Q: The target is a type II toxin-antitoxin system VapC family toxin from Tetrasphaera.

Target sequence: MIVDTSALIAILLDESEGAKFSRLIEGDPAPKVSAGTYLETGIVFDARSGGLPGDLDTVLIDHGVSVVAMTAGHAALARAAYGWFGKGTGHPGRLNFGDCLSCALAIDASEPLLFTGEDFRHTDVRDARVEARPG

Starting minibinder: DDEDESEEIRSRAFALMRLAMRAESGDDDVSAEELEEVLEALIELRKNNPPYEKQFSDMISFVRAVLRAKRAQ

Backbone model:
């Protein structure tokens, strides 16, 4: 599965869905996060919690989450996703910059995305909250 | 209905892009001829879907860059 900023923040800040997301990631054989999403998550976490360097990295290591490099192809996919579903396009998806990075990786990998809220609901991304069932 | 058709069009475009992205990553199993077929398919999608012209044009530009890099090897 691919992991969005919203899911990582829920785990890091012990939000209401954090324990569920932790279990879903632990059940996946190869969870991944975009390098751009990793950066966004780190910035958001540091700003909100006064978190120490390494708290995000510890969560990723403990859950077996790999950070995936962002390629020109990922950027091209993210650009197209913004054109179809981006905030300010009038589309119900309302994806922002960071959402498009998670979307691009999920599309490239053909894997479901783990997220909270409604922003990805009207996109082509599969919802890991309903699809992720470890064997 | 129109949303089902739109989703099918995007799904096809994403499949074409995944093939080009495999070539970008250095996957030798993707030939220049296959990239040419991807490019032709995206051009046809653009022609047949005017509301999505920008998205397809951006994808076409990316695939052309990958194809150029492939041919330079």
């Amino acid at each position: 599965m691919i992991v969005d900023t919203s899911a990582l923040i829920a785990i890091l800040l012990d939000e209401s869905e954090g324990a569920k997301f932790s279990r879903l990631i632990e059940g996946d054989p190869a969870p991944k996060v975009s390098a751009g999403t990793y950066l966004e998550t780190g910035i958001v976490f540091d700003a909100r919690s006064g978190g120490l360097p390494g708290d995000l990295d510890t969560v990723l290591i403990d859950h077996g989450v790999s950070v995936v490099a962002m390629t020109a192809g990922h950027a091209a996919l993210a650009r197209a996703a913004y054109g179809w579903f981006g905030k300010g396009t009038g589309h119900p998806g309302r994806l922002n910059f960071g959402d498009c990075l998670s979307c691009a990786l999920a599309i490239d990998a053909s894997e479901p995305l783990l997220f909270t809220g409604e922003d990805f609901r009207h996109t082509d991304v599969r919802d890991a909250r309903v699809e992720a069932r470890p064997g | 209905d129109d949303e089902d058709e739109s989703e099918e069009i995007r799904s096809r475009a994403f499949a074409l892009m995944r093939l080009a992205m495999r070539a970008e990553s250095g996957d030798d199993d993707v030939s220049a001829e296959e990239l040419e077929e991807v490019l032709e398919a995206l051009i046809e999608l653009r022609k047949n879907n005017p509301p999505y012209e920008k998205q397809f044009s951006d994808m076409i530009s990316f695939v052309r860059a990958v194809l150029r890099a492939k041919r330079a090897q």

A: All structures and outcomes here are a model's predictions, plausible but never measured.

Q: Is R10M/M17F a mutant I'd regret ordering, binding-wise?

A: Probably; predicted binding gets far worse. In the binder's first helix, R10 lies against the target's W84 and F85 and forms a salt bridge with its D124, while M17 touches target L77. The mutant cannot be placed reliably on the target. Losing the bridge may contribute, but the two changes can't be separated.

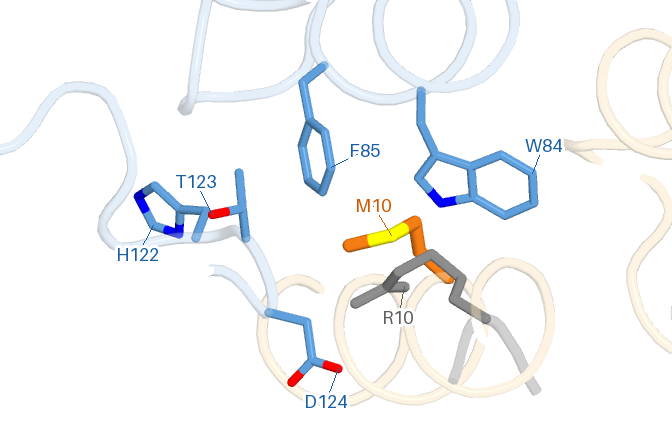
R10M is shown with the old side chain in gray, the new one in orange, and target residues including W84, F85 and D124 in blue. In every panel, a dashed line is a polar contact in that particular model; the text follows the consensus of the predictions, so the two can differ.

Q: Is E7D/D58E bad news for binding?

A: No, it is predicted to be neither good nor bad, so the starting design stays. Both changes keep their negative charge. Binder D7 still sits near the similarly charged target D124, and E58, in the binder's third helix, keeps the salt bridge to target R79.

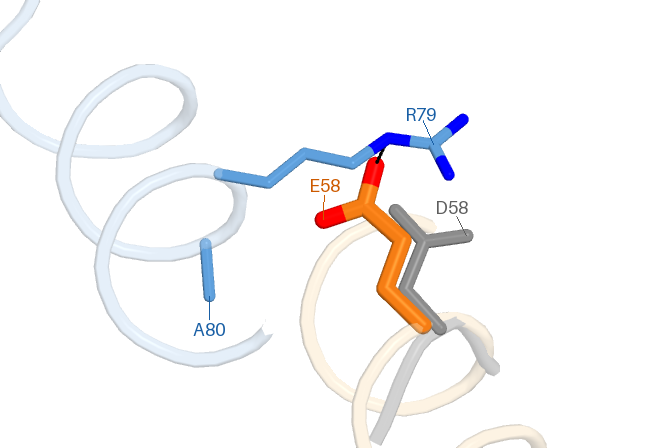
D58E is shown beside target R79 and A80.

Q: If the binder carried R10H/F62L, would its binding get stronger?

A: No, it is predicted to weaken instead. Histidine replaces the salt bridge to target D124 with a hydrogen bond. F62, in the binder's third helix, covers target A72, G73 and A76, whereas leucine reaches only A76. The binder also shifts, and its F14 and M17 leave target L77.

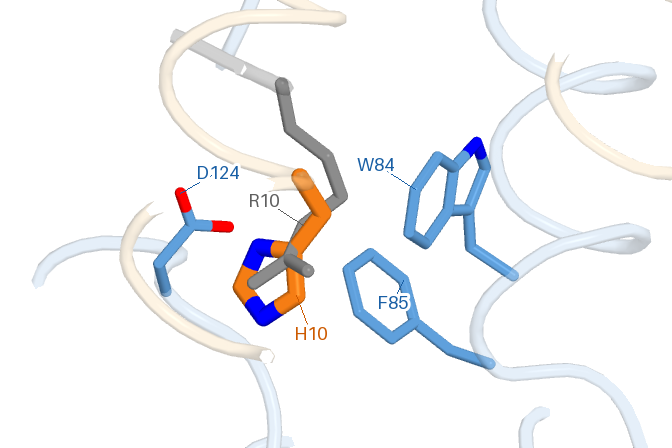
R10H is shown with target W84, F85 and D124.

Q: Does K54D/F62M leave binding intact?

A: No, it impairs predicted binding. K54D removes a positive charge near target R79, but the aspartate finds no steady partner. Binder M62 touches target A76, R79 and A80, giving up A72 and G73, and the first helix loses contacts with target H74 and L77. These losses may outweigh any relief from repulsion.

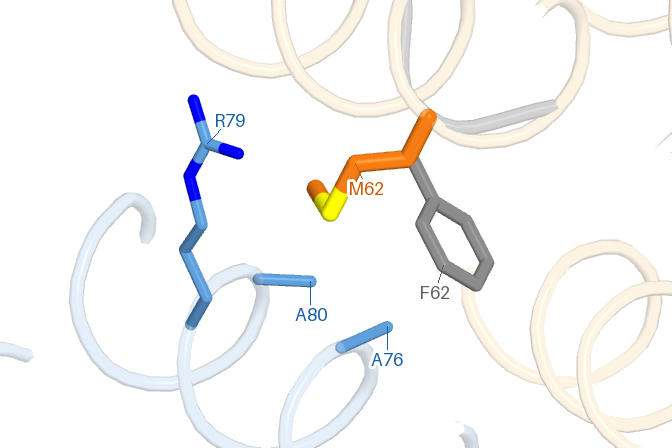
F62M is shown near target A76, R79 and A80, with the old binder laid onto the new pose.

Q: Would I regret ordering E24D?

A: Probably; modelled binding gets worse. E24, in the binder's first helix, hydrogen-bonds to the backbone of target A72 and G73. Aspartate has the same charge but is one carbon shorter and only grazes them, which suggests that reach matters here.

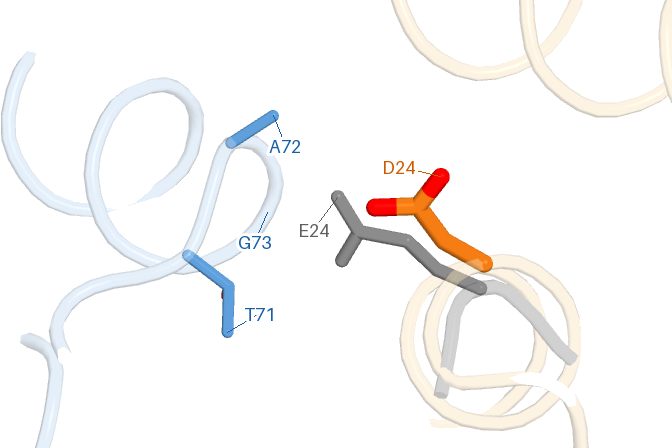
E24D is shown with target T71, A72 and G73.

Q: Is R18Y bad news for the binder?

A: Yes, very bad news in the predictions. R18, also in the first helix, rests on target I107 and D108 and hydrogen-bonds to S110 and the I107 backbone. With tyrosine, no dependable complex emerges. A rigid, neutral ring probably cannot reproduce arginine's hydrogen bonds.

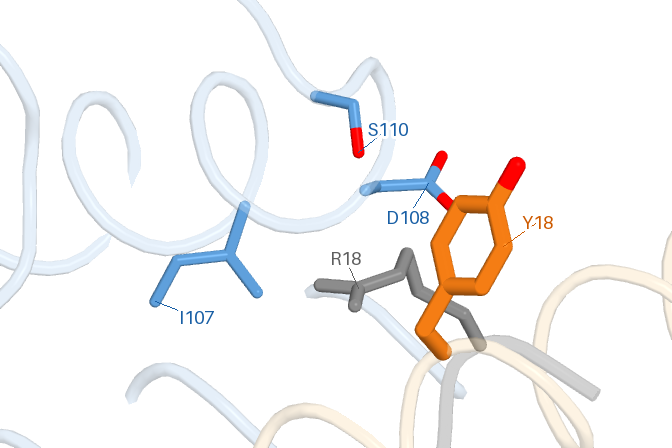
R18Y is shown beside target I107, D108 and S110.

Q: If the binder carried M59F, would it bind more strongly?

A: Yes, binding is predicted to get stronger. In the third helix, M59 touches only target W84, while phenylalanine also reaches L77 and A80. The ring seems to fill this hydrophobic patch better, although binder Q55 loses its hydrogen bond to the backbone of target G83. This mutant becomes the best design so far.

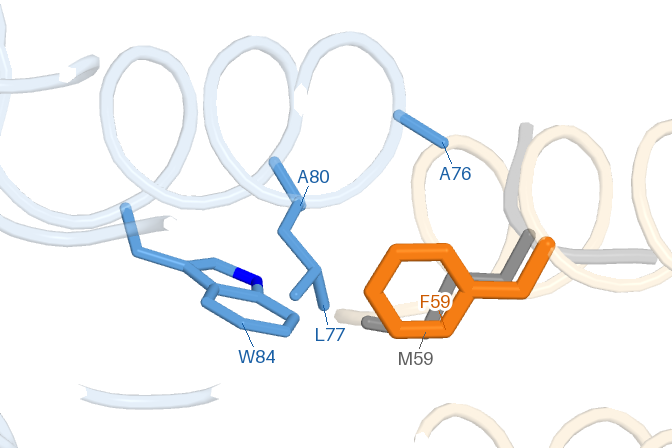
M59F is shown among target A76, L77, A80 and W84.

Q: Does adding F14Y/D58I leave binding intact?

A: Yes, and it improves predicted binding, so both changes are kept. In the first helix, Y14 retains the ring's contacts with target L77, W84, I107 and D124 and adds a hydrogen bond to D124. Binder I58 trades the salt bridge with target R79 for packing against A76 and R79, and binder K54 no longer sits near that arginine. Either change could supply the gain.

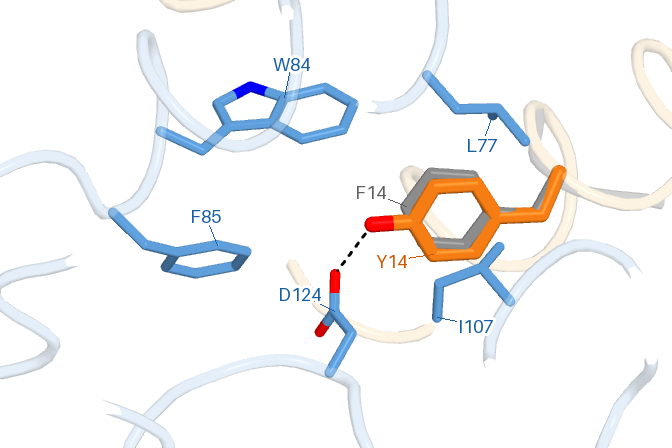
F14Y is shown with target L77, W84, I107 and D124.

Q: Is R10K/F62T something I'd regret ordering?

A: Probably; computed binding is far worse than for the best design so far. Lysine keeps the salt bridge to target D124 but loses F85, and threonine touches target A76 without reaching A72 or G73. Both replacements lack the broad, flat surfaces of the originals, which may explain the lost packing.

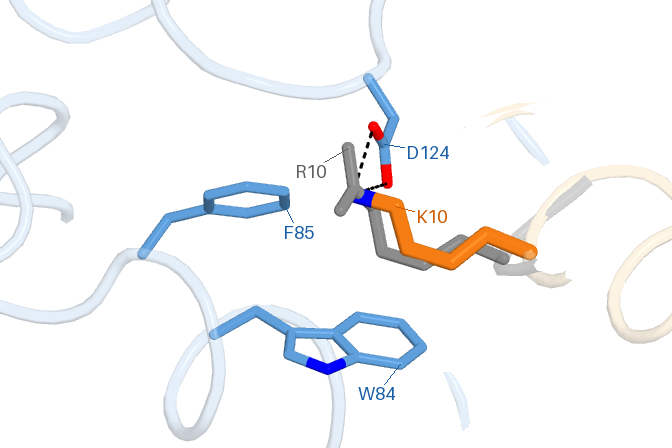
R10K is shown beside target W84, F85 and D124.

Q: Is F62T alone bad news?

A: Yes, it's bad news for predicted binding. Threonine again leaves target A72 and G73 uncovered, as leucine and methionine do, so these small residues seem to suit a large ring. The drop is smaller than with R10K included, implying that arginine at binder position 10 offers more than charge.

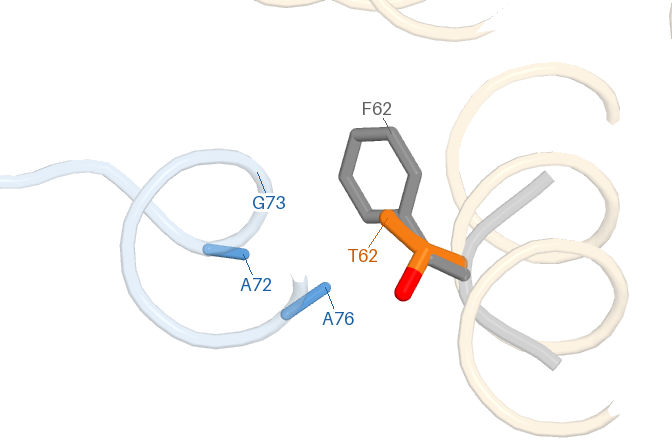
F62T is shown with target A72, G73 and A76.

Q: If the binder carried E24V/F59K, would binding get stronger?

A: No, it is expected to weaken greatly, and the model finds no convincing arrangement. Valine cannot make glutamate's hydrogen bonds to the backbone of target A72 and G73, and lysine would bring a charge to the hydrophobic patch of target L77, A80 and W84. Either could be responsible.

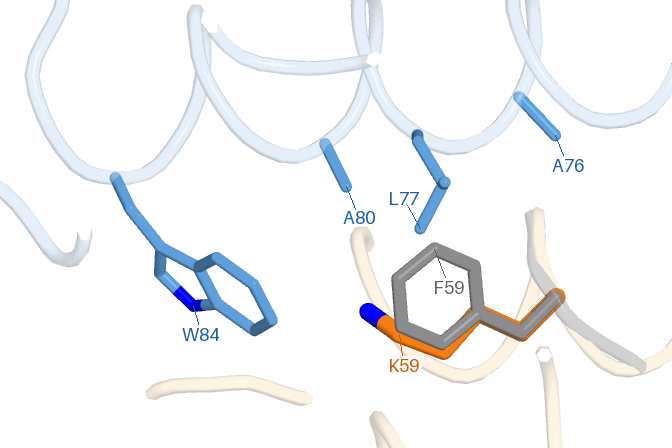
F59K is shown near target L77, A80 and W84, with the mutant laid onto the earlier design's pose.

Q: Does E7R/D29S leave binding intact?

A: Yes, and modelled binding improves, so both changes carry forward. E7, in the first helix, hardly meets target D124 and shares its charge. Arginine forms a salt bridge with it and hydrogen-bonds to the backbone of target T123. Binder position 29 lies in a loop with no lasting target contact before or after, so E7R is the likelier cause, though it isn't tested alone.

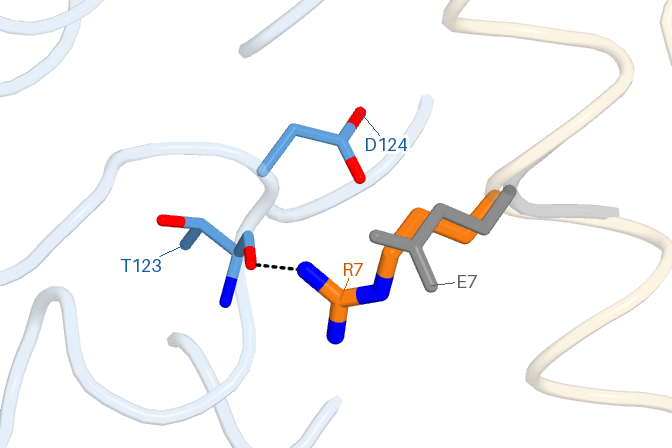
E7R is shown beside target T123 and D124.

Q: Would I regret ordering M21R/Y52S?

A: No, it improves predicted binding and becomes the best design so far. In the first helix, R21 gives up methionine's contact with target L77 but gains a hydrogen bond to H74 and a salt bridge with D108. In a binder loop, S52 still touches target W84 and adds a hydrogen bond to it. Binder Q55 also regains its bond to the backbone of target G83. The new polar contacts plausibly help, but neither change can take sole credit.

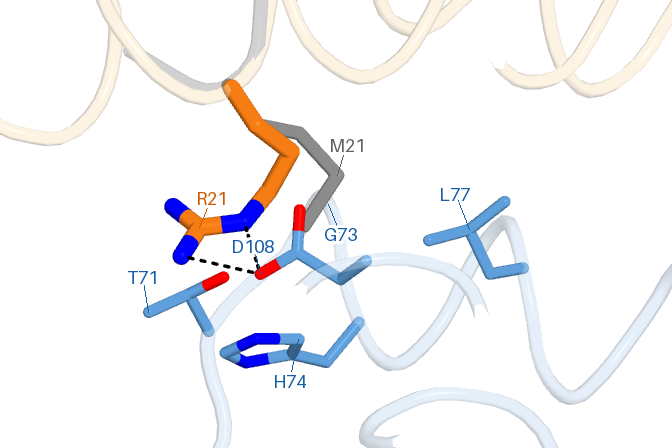
M21R is shown with target G73, H74, L77 and D108.

Q: Is Y14E/R21K bad news for binding?

A: Yes, predicted binding is far worse, with no trustworthy placement of the binder. Glutamate removes the ring lying on target L77, W84 and I107 and would put a negative charge near D124. Lysine stays positive but may not engage target H74 and D108 together as arginine does.

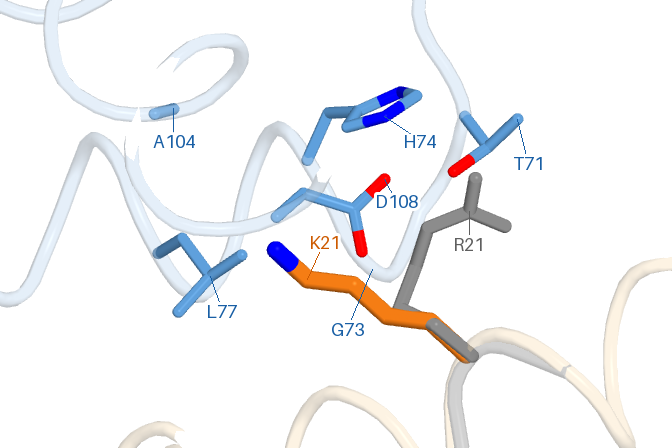
R21K is shown near target H74 and D108, with the mutant laid onto the earlier design's pose.

Q: If the binder carried Y14F/M17F, would it bind more tightly?

A: No, computed binding weakens instead. Binder F14 keeps its packing but loses the hydrogen bond to target D124. Binder F17 spreads from target L77 onto G73 and A76, and binder R18 gains a bond to the backbone of target D108. The missing hydroxyl or crowding at position 17 may outweigh these additions, but the contacts don't settle it.

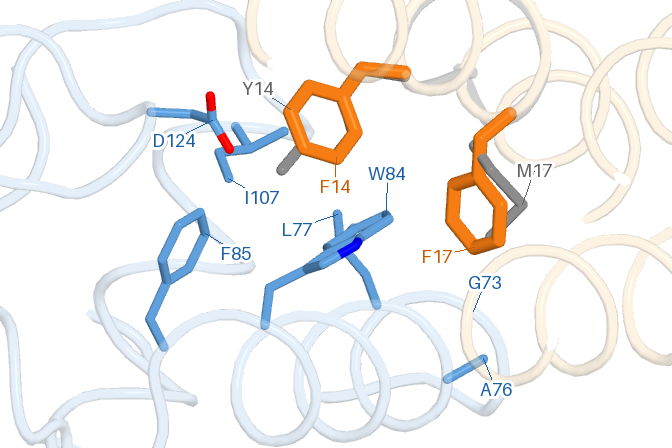
Y14F/M17F is shown with target G73, A76, L77, W84 and D124.

Q: Does R18N/E24D leave binding intact?

A: No, it is predicted to impair binding. Binder N18 bonds to the target backbone at D108 instead of I107 and loses contact with S110. Binder D24 loses glutamate's hydrogen bonds to target T71, A72 and G73, and binder R21 lets go of target H74. E24D is already unfavorable alone, so the share due to R18N is unclear.

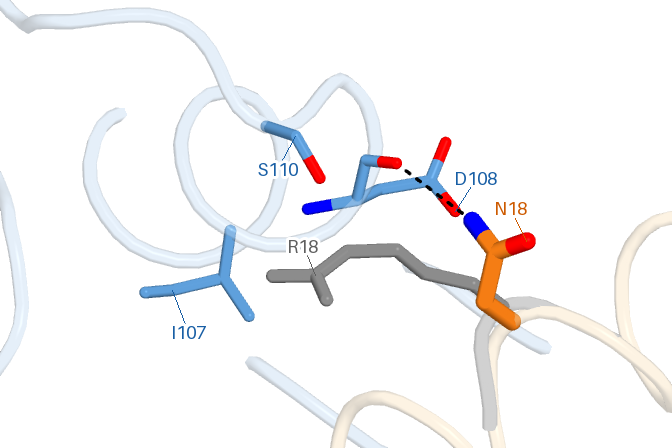
R18N is shown beside target I107, D108 and S110.

Q: Is Q55S/I58Y something I'd regret ordering?

A: Not really; predicted binding is about the same, and the changes aren't kept. In the third helix, S55 hydrogen-bonds to the target backbone at A80 instead of G83 and still touches W84. Binder Y58 stays on target R79 while exchanging A76 for A80. These look like even trades.

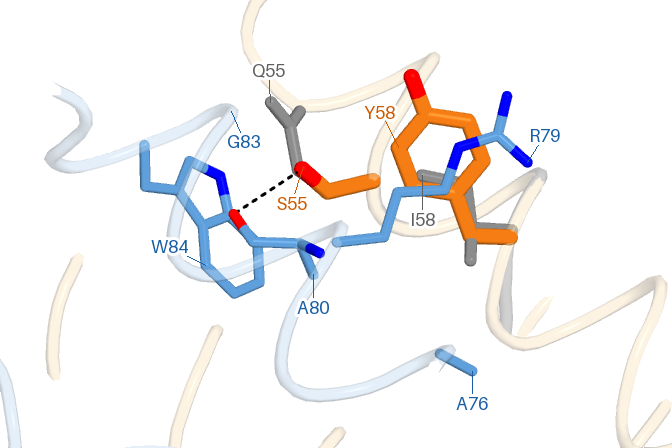
Q55S/I58Y is shown with target A76, R79, A80, G83 and W84.

Q: Is R10H/R18G bad news for the binder?

A: Yes, modelled binding is far worse, and no reliable complex forms in the prediction. Histidine is mostly neutral, a poor substitute in the salt bridge to target D124, and glycine has no side chain to reach target I107, D108 or S110. Removing both arginines probably loosens two anchors at once.

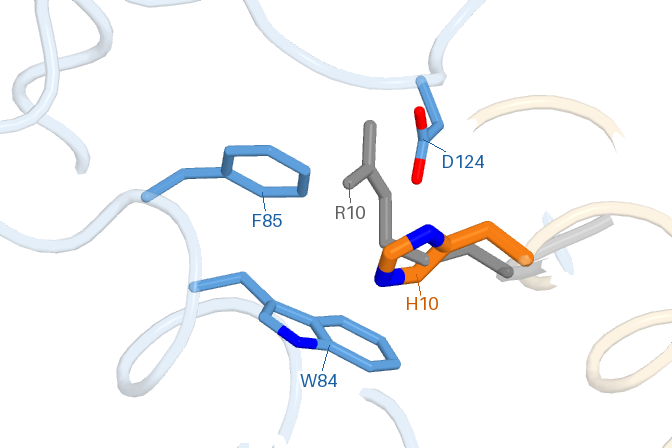
R10H is shown near target W84, F85 and D124, with the mutant laid onto the earlier design's pose.

Q: If the binder carried Q55N, would binding get stronger?

A: No, it is expected to stay about the same, so Q55 remains. Asparagine still touches target A80, G83 and W84, moving the backbone hydrogen bond from G83 to A80, while binder Y14 loses contact with target L77. Position 55 appears to tolerate shorter polar side chains.

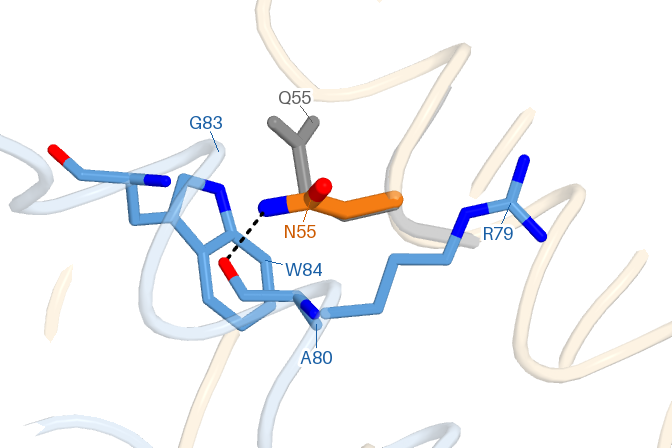
Q55N is shown with target R79, A80, G83 and W84.

Q: Which design is best overall?

A: The one carrying E7R/F14Y/M21R/D29S/Y52S/D58I/M59F. It is predicted to bind far better than the starting design, and its interface is modelled with confidence.

Final sequence: DDEDESREIRSRAYALMRLARRAESGDDSVSAEELEEVLEALIELRKNNPPSEKQFSIFISFVRAVLRAKRAQ

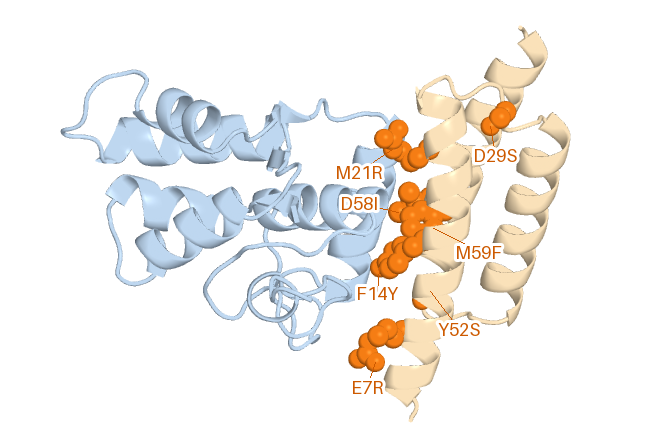
The whole final complex is shown with the target in pale blue, the binder in pale orange, and side chains that differ from the start as orange spheres.

Q: What does this target want from a binder?

A: The predictions favor an aromatic center. Binder F59 covers target L77, A80 and W84, and binder F62 lies over target A72, G73 and A76. Binder Y14 combines hydrophobic packing with a hydrogen bond to target D124, while binder M17 rests on target L77.

Around that center, they favor long charged side chains: arginines at binder positions 7 and 10 for target D124, arginines at 18 and 21 around target D108, and glutamate at 24 to reach the backbone of target A72 and G73. Serine at binder position 52 can bond to target W84, while 55 accepts several polar residues and 58 appears not to need its salt bridge. Several of these preferences rest on paired changes and are less certain individually.

The predictions argue against shortening binder E24, replacing its R10 or R18, removing its ring at 62, or putting a charge at 14 or 59. Keeping a charge or adding contacts is not always enough, and the favored side chains also have the reach and shape to meet their partners.